Engineer: The nanobody covers a helix, the loop after it and a neighbouring strand on its target, an EthD family reductase.

Target: MITVTITYPNVEGATFDWGYYQRVHLPMVGQKLSPFGLTMASVFRGVDTAGGGKPQFIAMCLLTFADEQSGRNAMESEGAGELGKDVAKFTNIQPVVQFNKPID

Starting binder: QVQLQESGGGLVEAGGSLRLSCLGSGLTRPLDSMGWFRQAPGKEREFVASIIWSLNSINYADSVKGRFTISRDNAKNTVYLQMSSLKPEDTAVYYCAGSQRLSAPVWGQGTQVTVSS

Structure prediction before any mutation:
């Protein structure tokens, strides 16, 4: 299994339209990537740091795929390209995308 | 331990309909997703349909769009696949799959669907 993390750093001047993200972008993620073996997602809103400061990330999305090749195929797909273009409709943040494996 | 049980498979004529059910049991917390995959003899397992709650999405493979409908009960422990306008190429073993957050998917044993021409 492989997990793709998509994080939105809380940079100065960041804007983030949660309504669009939840109603439009997230359902589109499921629709475009499920054919490539997307099995689960965990989506988080940043709250604060342990010291009580502003969160380092506005949002974090964790996408889990059945295997590494499925996750890589998904992220290279035409649908992933469409998702990338849609980012500008809800945020001015450049998301950071990373592939991760379980440590066990 | 989470377990999934499929039912509703069988033999049906082309153009006909079937409804598959998948019941989840052993749940200590809700499933985040449930869905259907199928495998014909000598072929790789392929995605059919899913619901992913955290994405608020209902998802279909192109080959079944407009013909198949996935739905769920209010308790989120049962999903259904309503299949209509069935074709011989829909013949396969249909597997239910479900995932809890941060967990590997759990698979059912499969139910055979055979569509005769």
């Amino acid at each position: 299994m492989i997990t793709v993390t998509i994080t939105y750093p809380n940079v100065e001047g960041a804007t983030f339209d949660w309504g669009y993200y939840q109603r439009v972008h997230l359902p589109m993620v499921g629709q475009k990537l499920s054919p490539f073996g997307l099995t689960m997602a965990s989506v988080f809103r940043g709250v604060d740091t342990a010291g009580g400061g502003k969160p380092q990330f506005i949002a974090m999305c964790l996408l889990t795929f059945a295997d590494e090749q499925s996750g890589r195929n998904a992220m290279e797909s035409e649908g992933a390209g469409e998702l990338g273009k849609d980012v500008a409709k809800f945020t001015n943040i450049q998301p950071v995308v990373q592939f991760n494996k379980p440590i066990d | 331990q989470v377990q999934l049980q499929e039912s509703g498979g069988g033999l049906v004529e082309a153009g006909g309909s079937l409804r598959l059910s998948c019941l989840g049991s052993g749940l200590t917390r809700p499933l985040d997703s449930m869905g259907w995959f199928r495998q014909a003899p000598g072929k790789e397992r392929e995605f059919v349909a899913s619901i992913i709650w955290s994405l608020n999405s209902i998802n279909y493979a192109d080959s079944v769009k407009g013909r198949f409908t996935i739905s769920r009960d209010n308790a989120k422990n049962t999903v259904y696949l309503q299949m209509s306008s069935l074709k011989p190429e829909d013949t396969a073993v249909y597997y239910c799959a479900g995932s809890q957050r941060l967990s590997a998917p759990v698979w059912g044993q499969g139910t055979q669907v055979t569509v005769s021409s």

Analyst: Every structure and outcome here is computed rather than measured. Numbering is sequential along each chain, not an antibody scheme. Each design is made from, and compared with, the best so far: the reference.

Engineer: Binder Ile52, in CDR2, rests against target Leu38. Is the swap I52K beneficial, detrimental or neutral?

Analyst: Strongly detrimental in the prediction, with no reliable binding pose. A charged lysine probably suits the nonpolar leucine poorly.

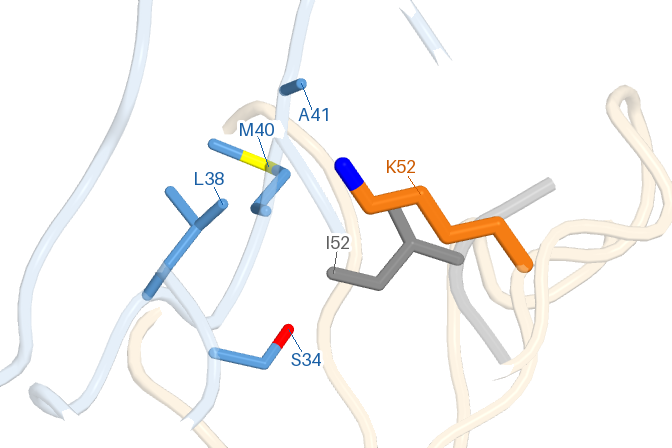
I52K overlaid on the earlier pose, with the old side chain gray, the new one orange, and target residues including Leu38 blue. Only one of the repeated predictions is pictured each time, with dashes for its possible hydrogen bonds; some don't hold up in repeat predictions, and the text doesn't count them.

Engineer: Binder Ser54 hydrogen-bonds to target Ala41's backbone, while Leu55 touches target Leu26, Val29 and Ala41, and binder Ser57 meets target Pro27. How does a design with S54T, L55I and S57D compare?

Analyst: It probably falls far below the reference. No dependable pose emerges, and the three effects can't be separated.

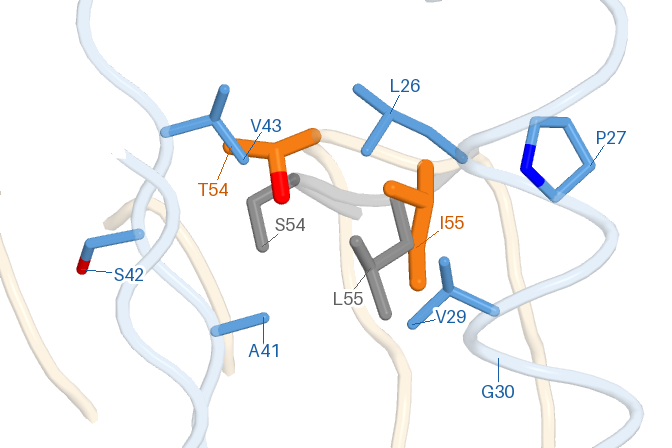
L55I and S54T near target Leu26, Val29 and Ala41.

Engineer: L55S replaces that same leucine, and L102M changes a CDR3 residue that grazes target Met40 and Ser42. What should I expect?

Analyst: Expect much weaker binding, with an uncertain pose. Serine may be too small and polar for the leucine's hydrophobic patch, though L102M could contribute.

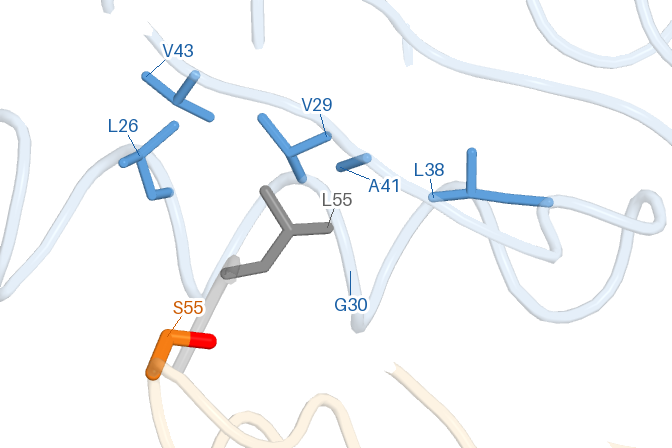
L55S overlaid on the earlier pose, near target Leu26, Val29 and Ala41.

Engineer: Binder Ser57 sits on target Pro27, binder Ile58 brushes target Gln31, and binder Leu102 skims the strand. Tighter or looser after S57M, I58M and L102I?

Analyst: Much looser, as modelled. Without a trustworthy pose, contacts can't explain why.

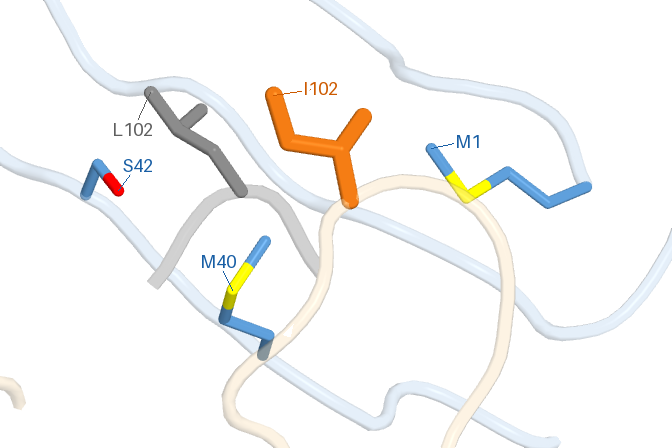
L102I overlaid on the earlier pose, near target Met1, Met40 and Ser42.

Engineer: S54Y replaces the serine bonded to target Ala41, and S99E one lightly touching target Thr39 and Met40. Should this pair be avoided?

Analyst: Yes, predicted binding drops sharply, and no clear pose remains. Either the bulky ring or the new charge might fit badly against the strand.

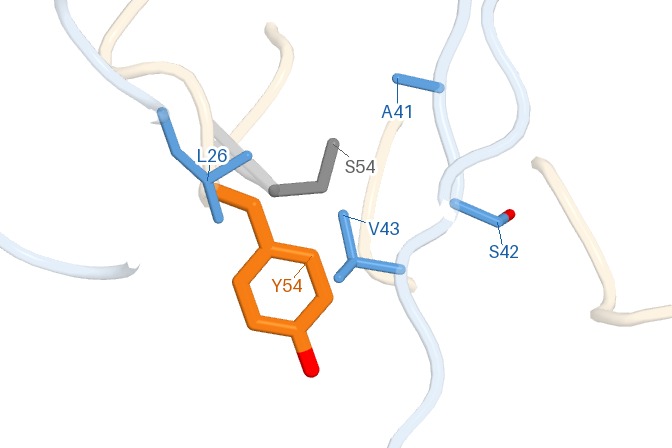
S54Y near target Ala41, Ser42 and Val43.

Engineer: S54W and L102F put aromatic rings at the contact with target Ala41 and beside target Met40 and Ser42. Which label fits?

Analyst: Heavily detrimental, by prediction, with the placement unresolved. Crowding is plausible, but neither swap is isolated.

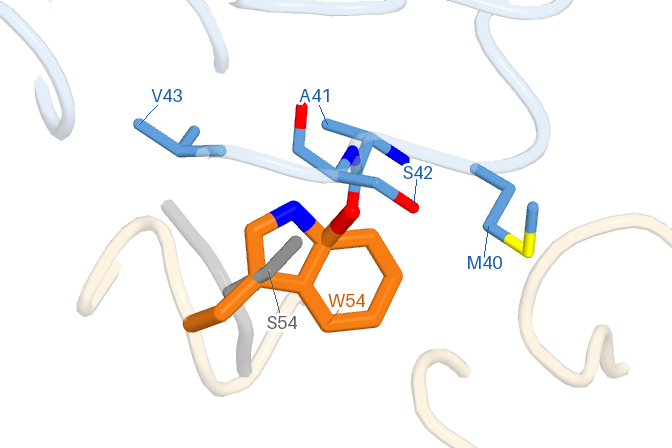
S54W beside target Met40 through Val43.

Engineer: How does L55T alone compare, replacing the leucine against target Leu26, Val29 and Ala41?

Analyst: It probably underperforms the reference badly, and has no convincing pose. Shorter, polar threonine likely can't bridge helix and strand as leucine does.

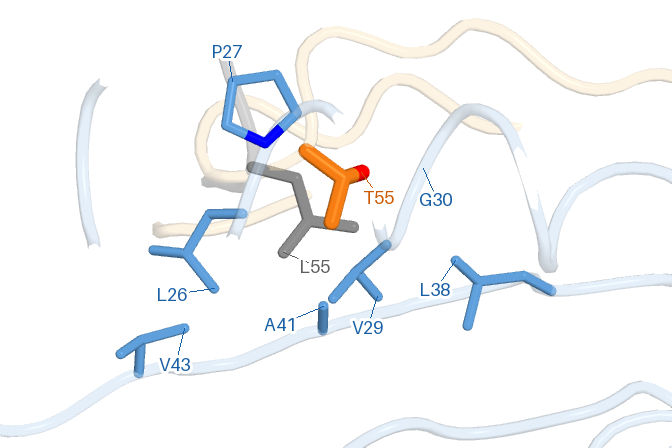
L55T near target Leu26, Val29 and Ala41.

Engineer: What would you expect from I52E, at the contact with target Leu38?

Analyst: Far weaker binding, likely, and no settled pose. Both charges now fare poorly here, suggesting that the cost lies in burying a polar group.

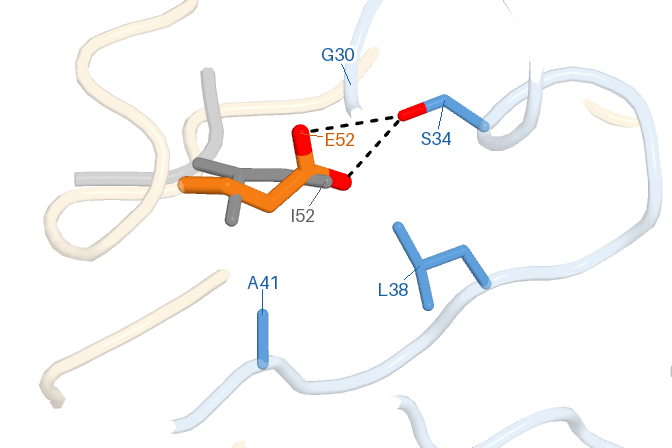
I52E near target Ser34, Leu38 and Ala41.

Engineer: I52T keeps a branched, uncharged side chain facing target Leu38. Tighter or looser?

Analyst: Far looser in the model, with the pose in doubt. Branching apparently can't make up for a smaller nonpolar surface and an added hydroxyl.

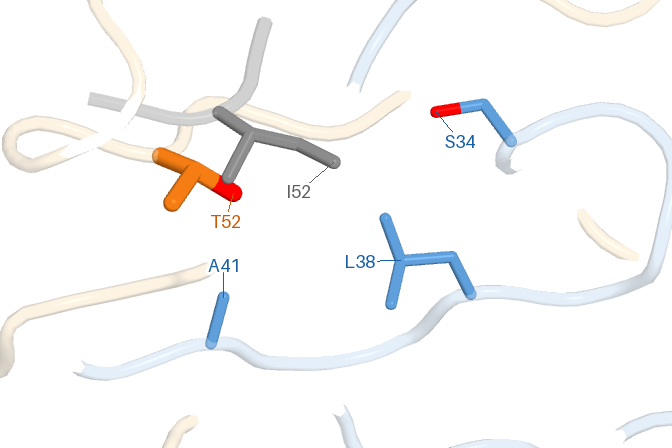
I52T near target Ser34, Leu38 and Ala41.

Engineer: Binder Ser33, in CDR1, hydrogen-bonds to target Thr39's backbone, and binder Asn56 grazes target Pro27. Should S33Y with N56G be avoided?

Analyst: No, predicted binding improves greatly, and this becomes the reference. Binder Tyr33 trades the hydrogen bond for packing against target Thr39, while binder Gly56 keeps its light contact. The ring may cover more surface, and glycine may ease the CDR2 turn, but neither gets sole credit.

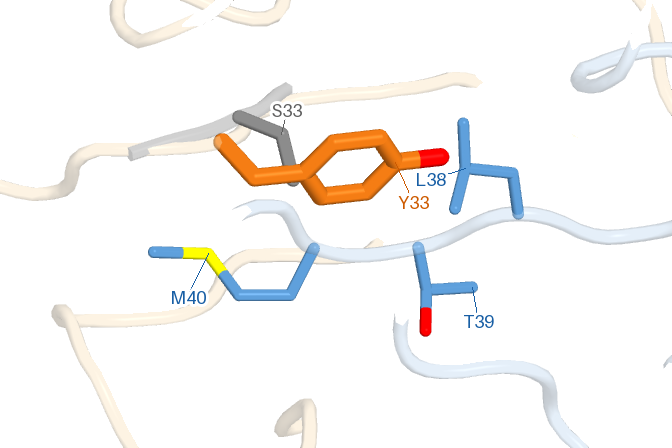
S33Y beside target Leu38, Thr39 and Met40.

Engineer: Binder Ser50 just reaches target Ser34. How would you label S50D?

Analyst: Severely detrimental, as computed, with no credible pose. Aspartate may lose surrounding water without finding a partner for its charge.

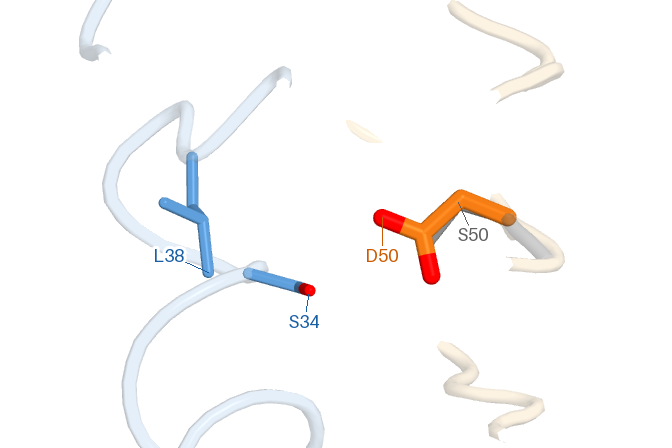
S50D overlaid on the earlier pose, near target Ser34 and Leu38.

Engineer: Binder Leu55 still bridges helix and strand, and Leu102 now brushes target Met40, Ser42, Phe44 and Leu62. How does L55P with L102M compare?

Analyst: It probably trails the reference by far, and its pose is unreliable. Proline lacks leucine's reach and could distort CDR2, although the methionine's share is unknown.

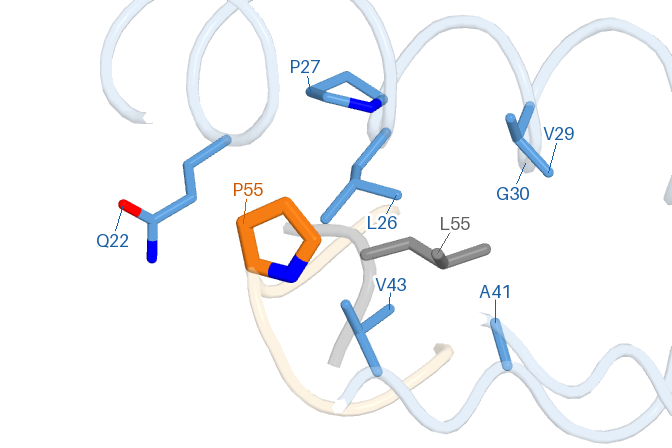
L55P near target Leu26, Val29 and Ala41.

Engineer: Binder Asn59 lies against target Gly30 and Ser34, hydrogen-bonding to that serine and to target Gln31's backbone. What should N59Q do?

Analyst: Expect much weaker binding. Glutamine touches all three but makes neither hydrogen bond. The pose shifts, adding contacts with target Thr39 and Ala66 while losing others with target Met40, Leu26 and Val29. One extra methylene seems to misplace the amide.

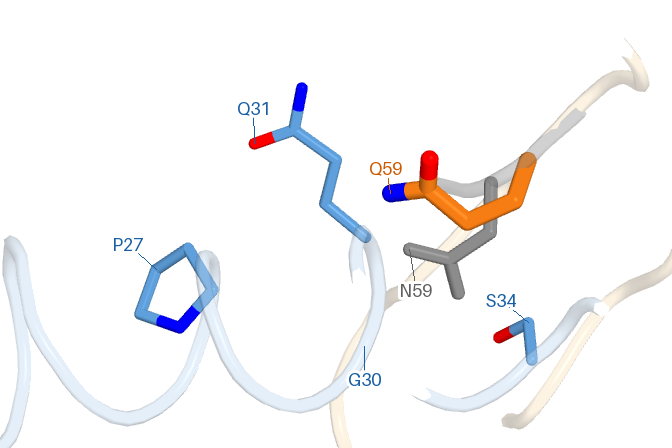
N59Q beside target Gly30, Gln31 and Ser34.

Engineer: L55I reshapes the bridging leucine, and S99N replaces the serine skimming target Thr39 and Met40. Tighter or looser?

Analyst: Looser, by prediction. Binder Asn99 gains a hydrogen bond to target Thr39, but Ile55 keeps only target Leu26 and Ala41, and binder Ser57 leaves target Pro27. Losing that contact and target Val29 may outweigh the new bond.

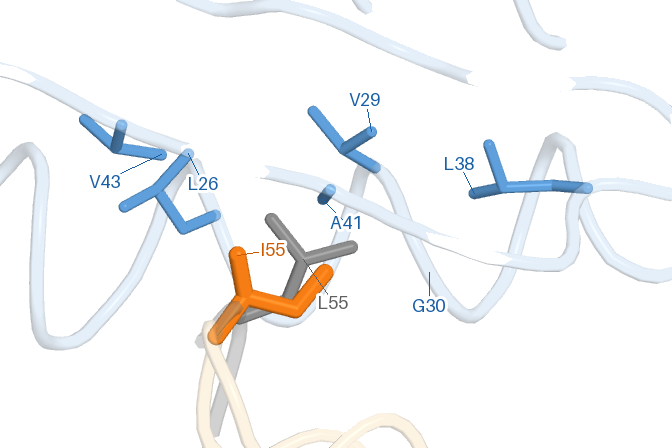
L55I near target Leu26, Val29 and Ala41.

Engineer: Binder Pro105 rests on target Thr39, which binder Ser99 grazes. Should S99N with P105L be avoided?

Analyst: Yes, modelled binding drops. The pose shifts, and both new residues only brush target Thr39. Binder Leu102 gains target Thr64, but contacts with target Met40, Val29 and Pro27 go. The larger leucine may be unseating the binder, though it isn't isolated.

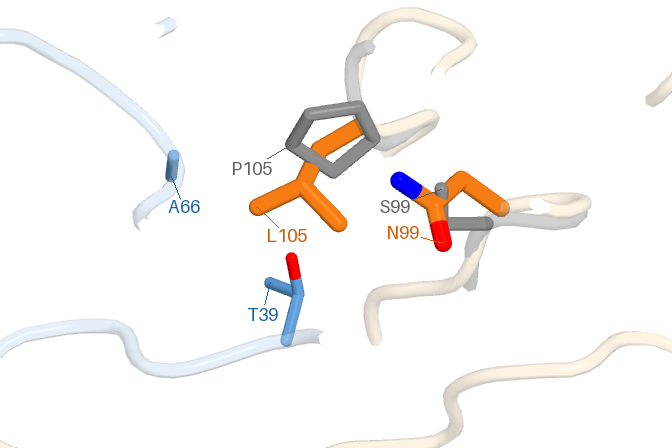
P105L and S99N near target Thr39 and Ala66, with the old binder overlaid on the new pose.

Engineer: S54N changes the serine bonded to target Ala41, L102F the leucine skimming the strand, and P105A the proline on target Thr39. Beneficial, detrimental or neutral?

Analyst: Very detrimental in the prediction. Binder Asn54 keeps the backbone bond, but Phe102 makes only glancing contacts and Ala105 none that last. Packing on target Val29 and Pro27 also disappears, so these combined losses may be responsible.

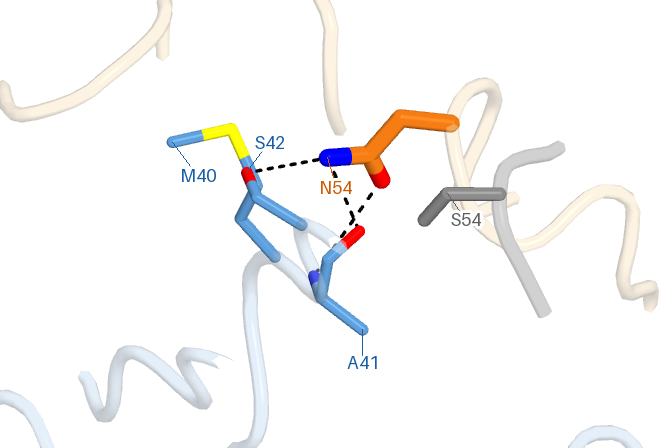
S54N beside target Met40, Ala41 and Ser42.

Engineer: How does I52V with P105L compare, changing the contacts with target Leu38 and Thr39 respectively?

Analyst: It probably does far worse than the reference, with no firm pose. P105L also appears in a milder loss, which hints that valine is too short despite being nonpolar.

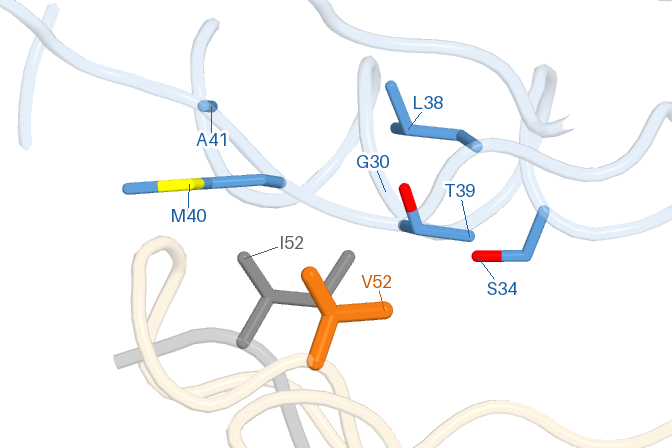
I52V near target Leu38, Thr39 and Ala41.

Engineer: Binder Tyr33 lies against target Thr39. What would you expect from Y33F?

Analyst: Expect stronger binding, probably, so this becomes the reference. The ring stays on target Thr39, binder Leu102 gains target Phe44, and binder Asp32 loses target Met40. The hydroxyl appears unnecessary and may be costly to bury.

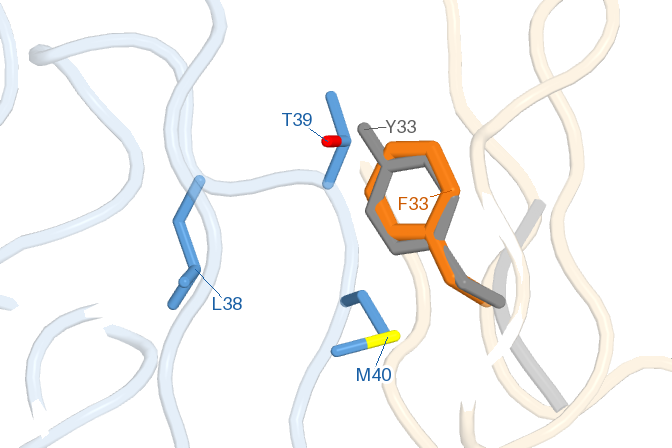
Y33F beside target Leu38, Thr39 and Met40.

Engineer: Binder Trp53 has no lasting target contact, Ser54 bonds to target Ala41's backbone, and binder Arg101 grazes target Ser42. Tighter or looser after W53E, S54T and R101K?

Analyst: Tighter, as predicted, and all three are kept. Binder Thr54 gives up the backbone bond and packs along target Ala41, Ser42 and Val43. Binder Glu53 and Lys101 make no steady contact, and Leu102 loses its packing on target Phe44. Threonine's added methyl may help, but it isn't isolated, and its earlier appearance with L55I and S57D shows that it can't carry every combination.

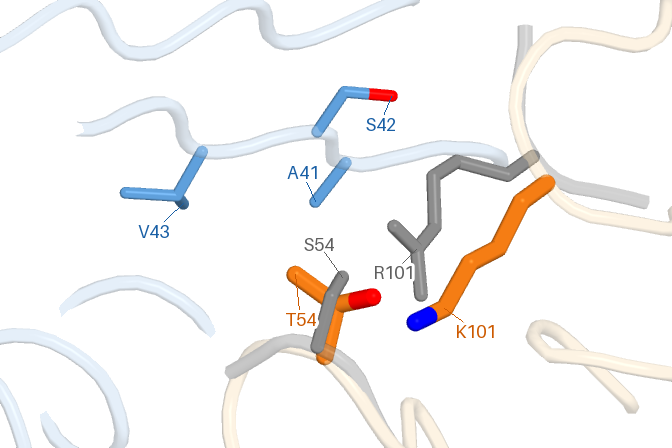
S54T and R101K with target Ala41, Ser42 and Val43.

Engineer: Which design is best overall?

Analyst: That one, predicted to be far better than the start. It carries S33F, W53E, S54T, N56G and R101K.

Final binder: QVQLQESGGGLVEAGGSLRLSCLGSGLTRPLDFMGWFRQAPGKEREFVASIIETLGSINYADSVKGRFTISRDNAKNTVYLQMSSLKPEDTAVYYCAGSQKLSAPVWGQGTQVTVSS

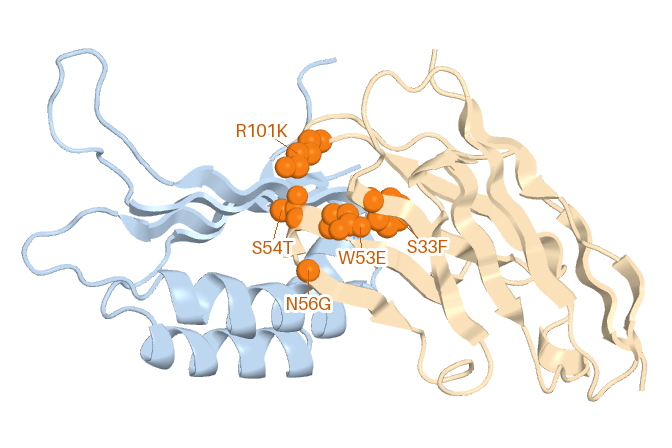
The final complex, with the target pale blue, the binder pale orange and side chains changed from the start as orange spheres.

Engineer: What does this target want from a binder?

Analyst: The predictions favor a closely fitted hydrophobic centre: binder Ile52 on target Leu38, and binder Leu55 across target Leu26, Val29 and Ala41. Along the helix, they favor the short amide of binder Asn59 for its two hydrogen bonds, with Ser57 retained on target Pro27.

Around target Thr39, they favor an aromatic ring at binder position 33, preferably phenylalanine, alongside Pro105 and Ser99, which hydrogen-bonds to that threonine's backbone in the final model. Compact binder Thr54 follows the strand, while framework Phe37 and Phe47 cover target Gly37, Ser34 and Pro35.

They disfavor polar or charged residues at binder position 52, replacing Leu55, aspartate at 50 and a longer amide at 59. Large rings at 54 and replacements for Pro105 also look unfavorable, though that evidence comes only from combined swaps.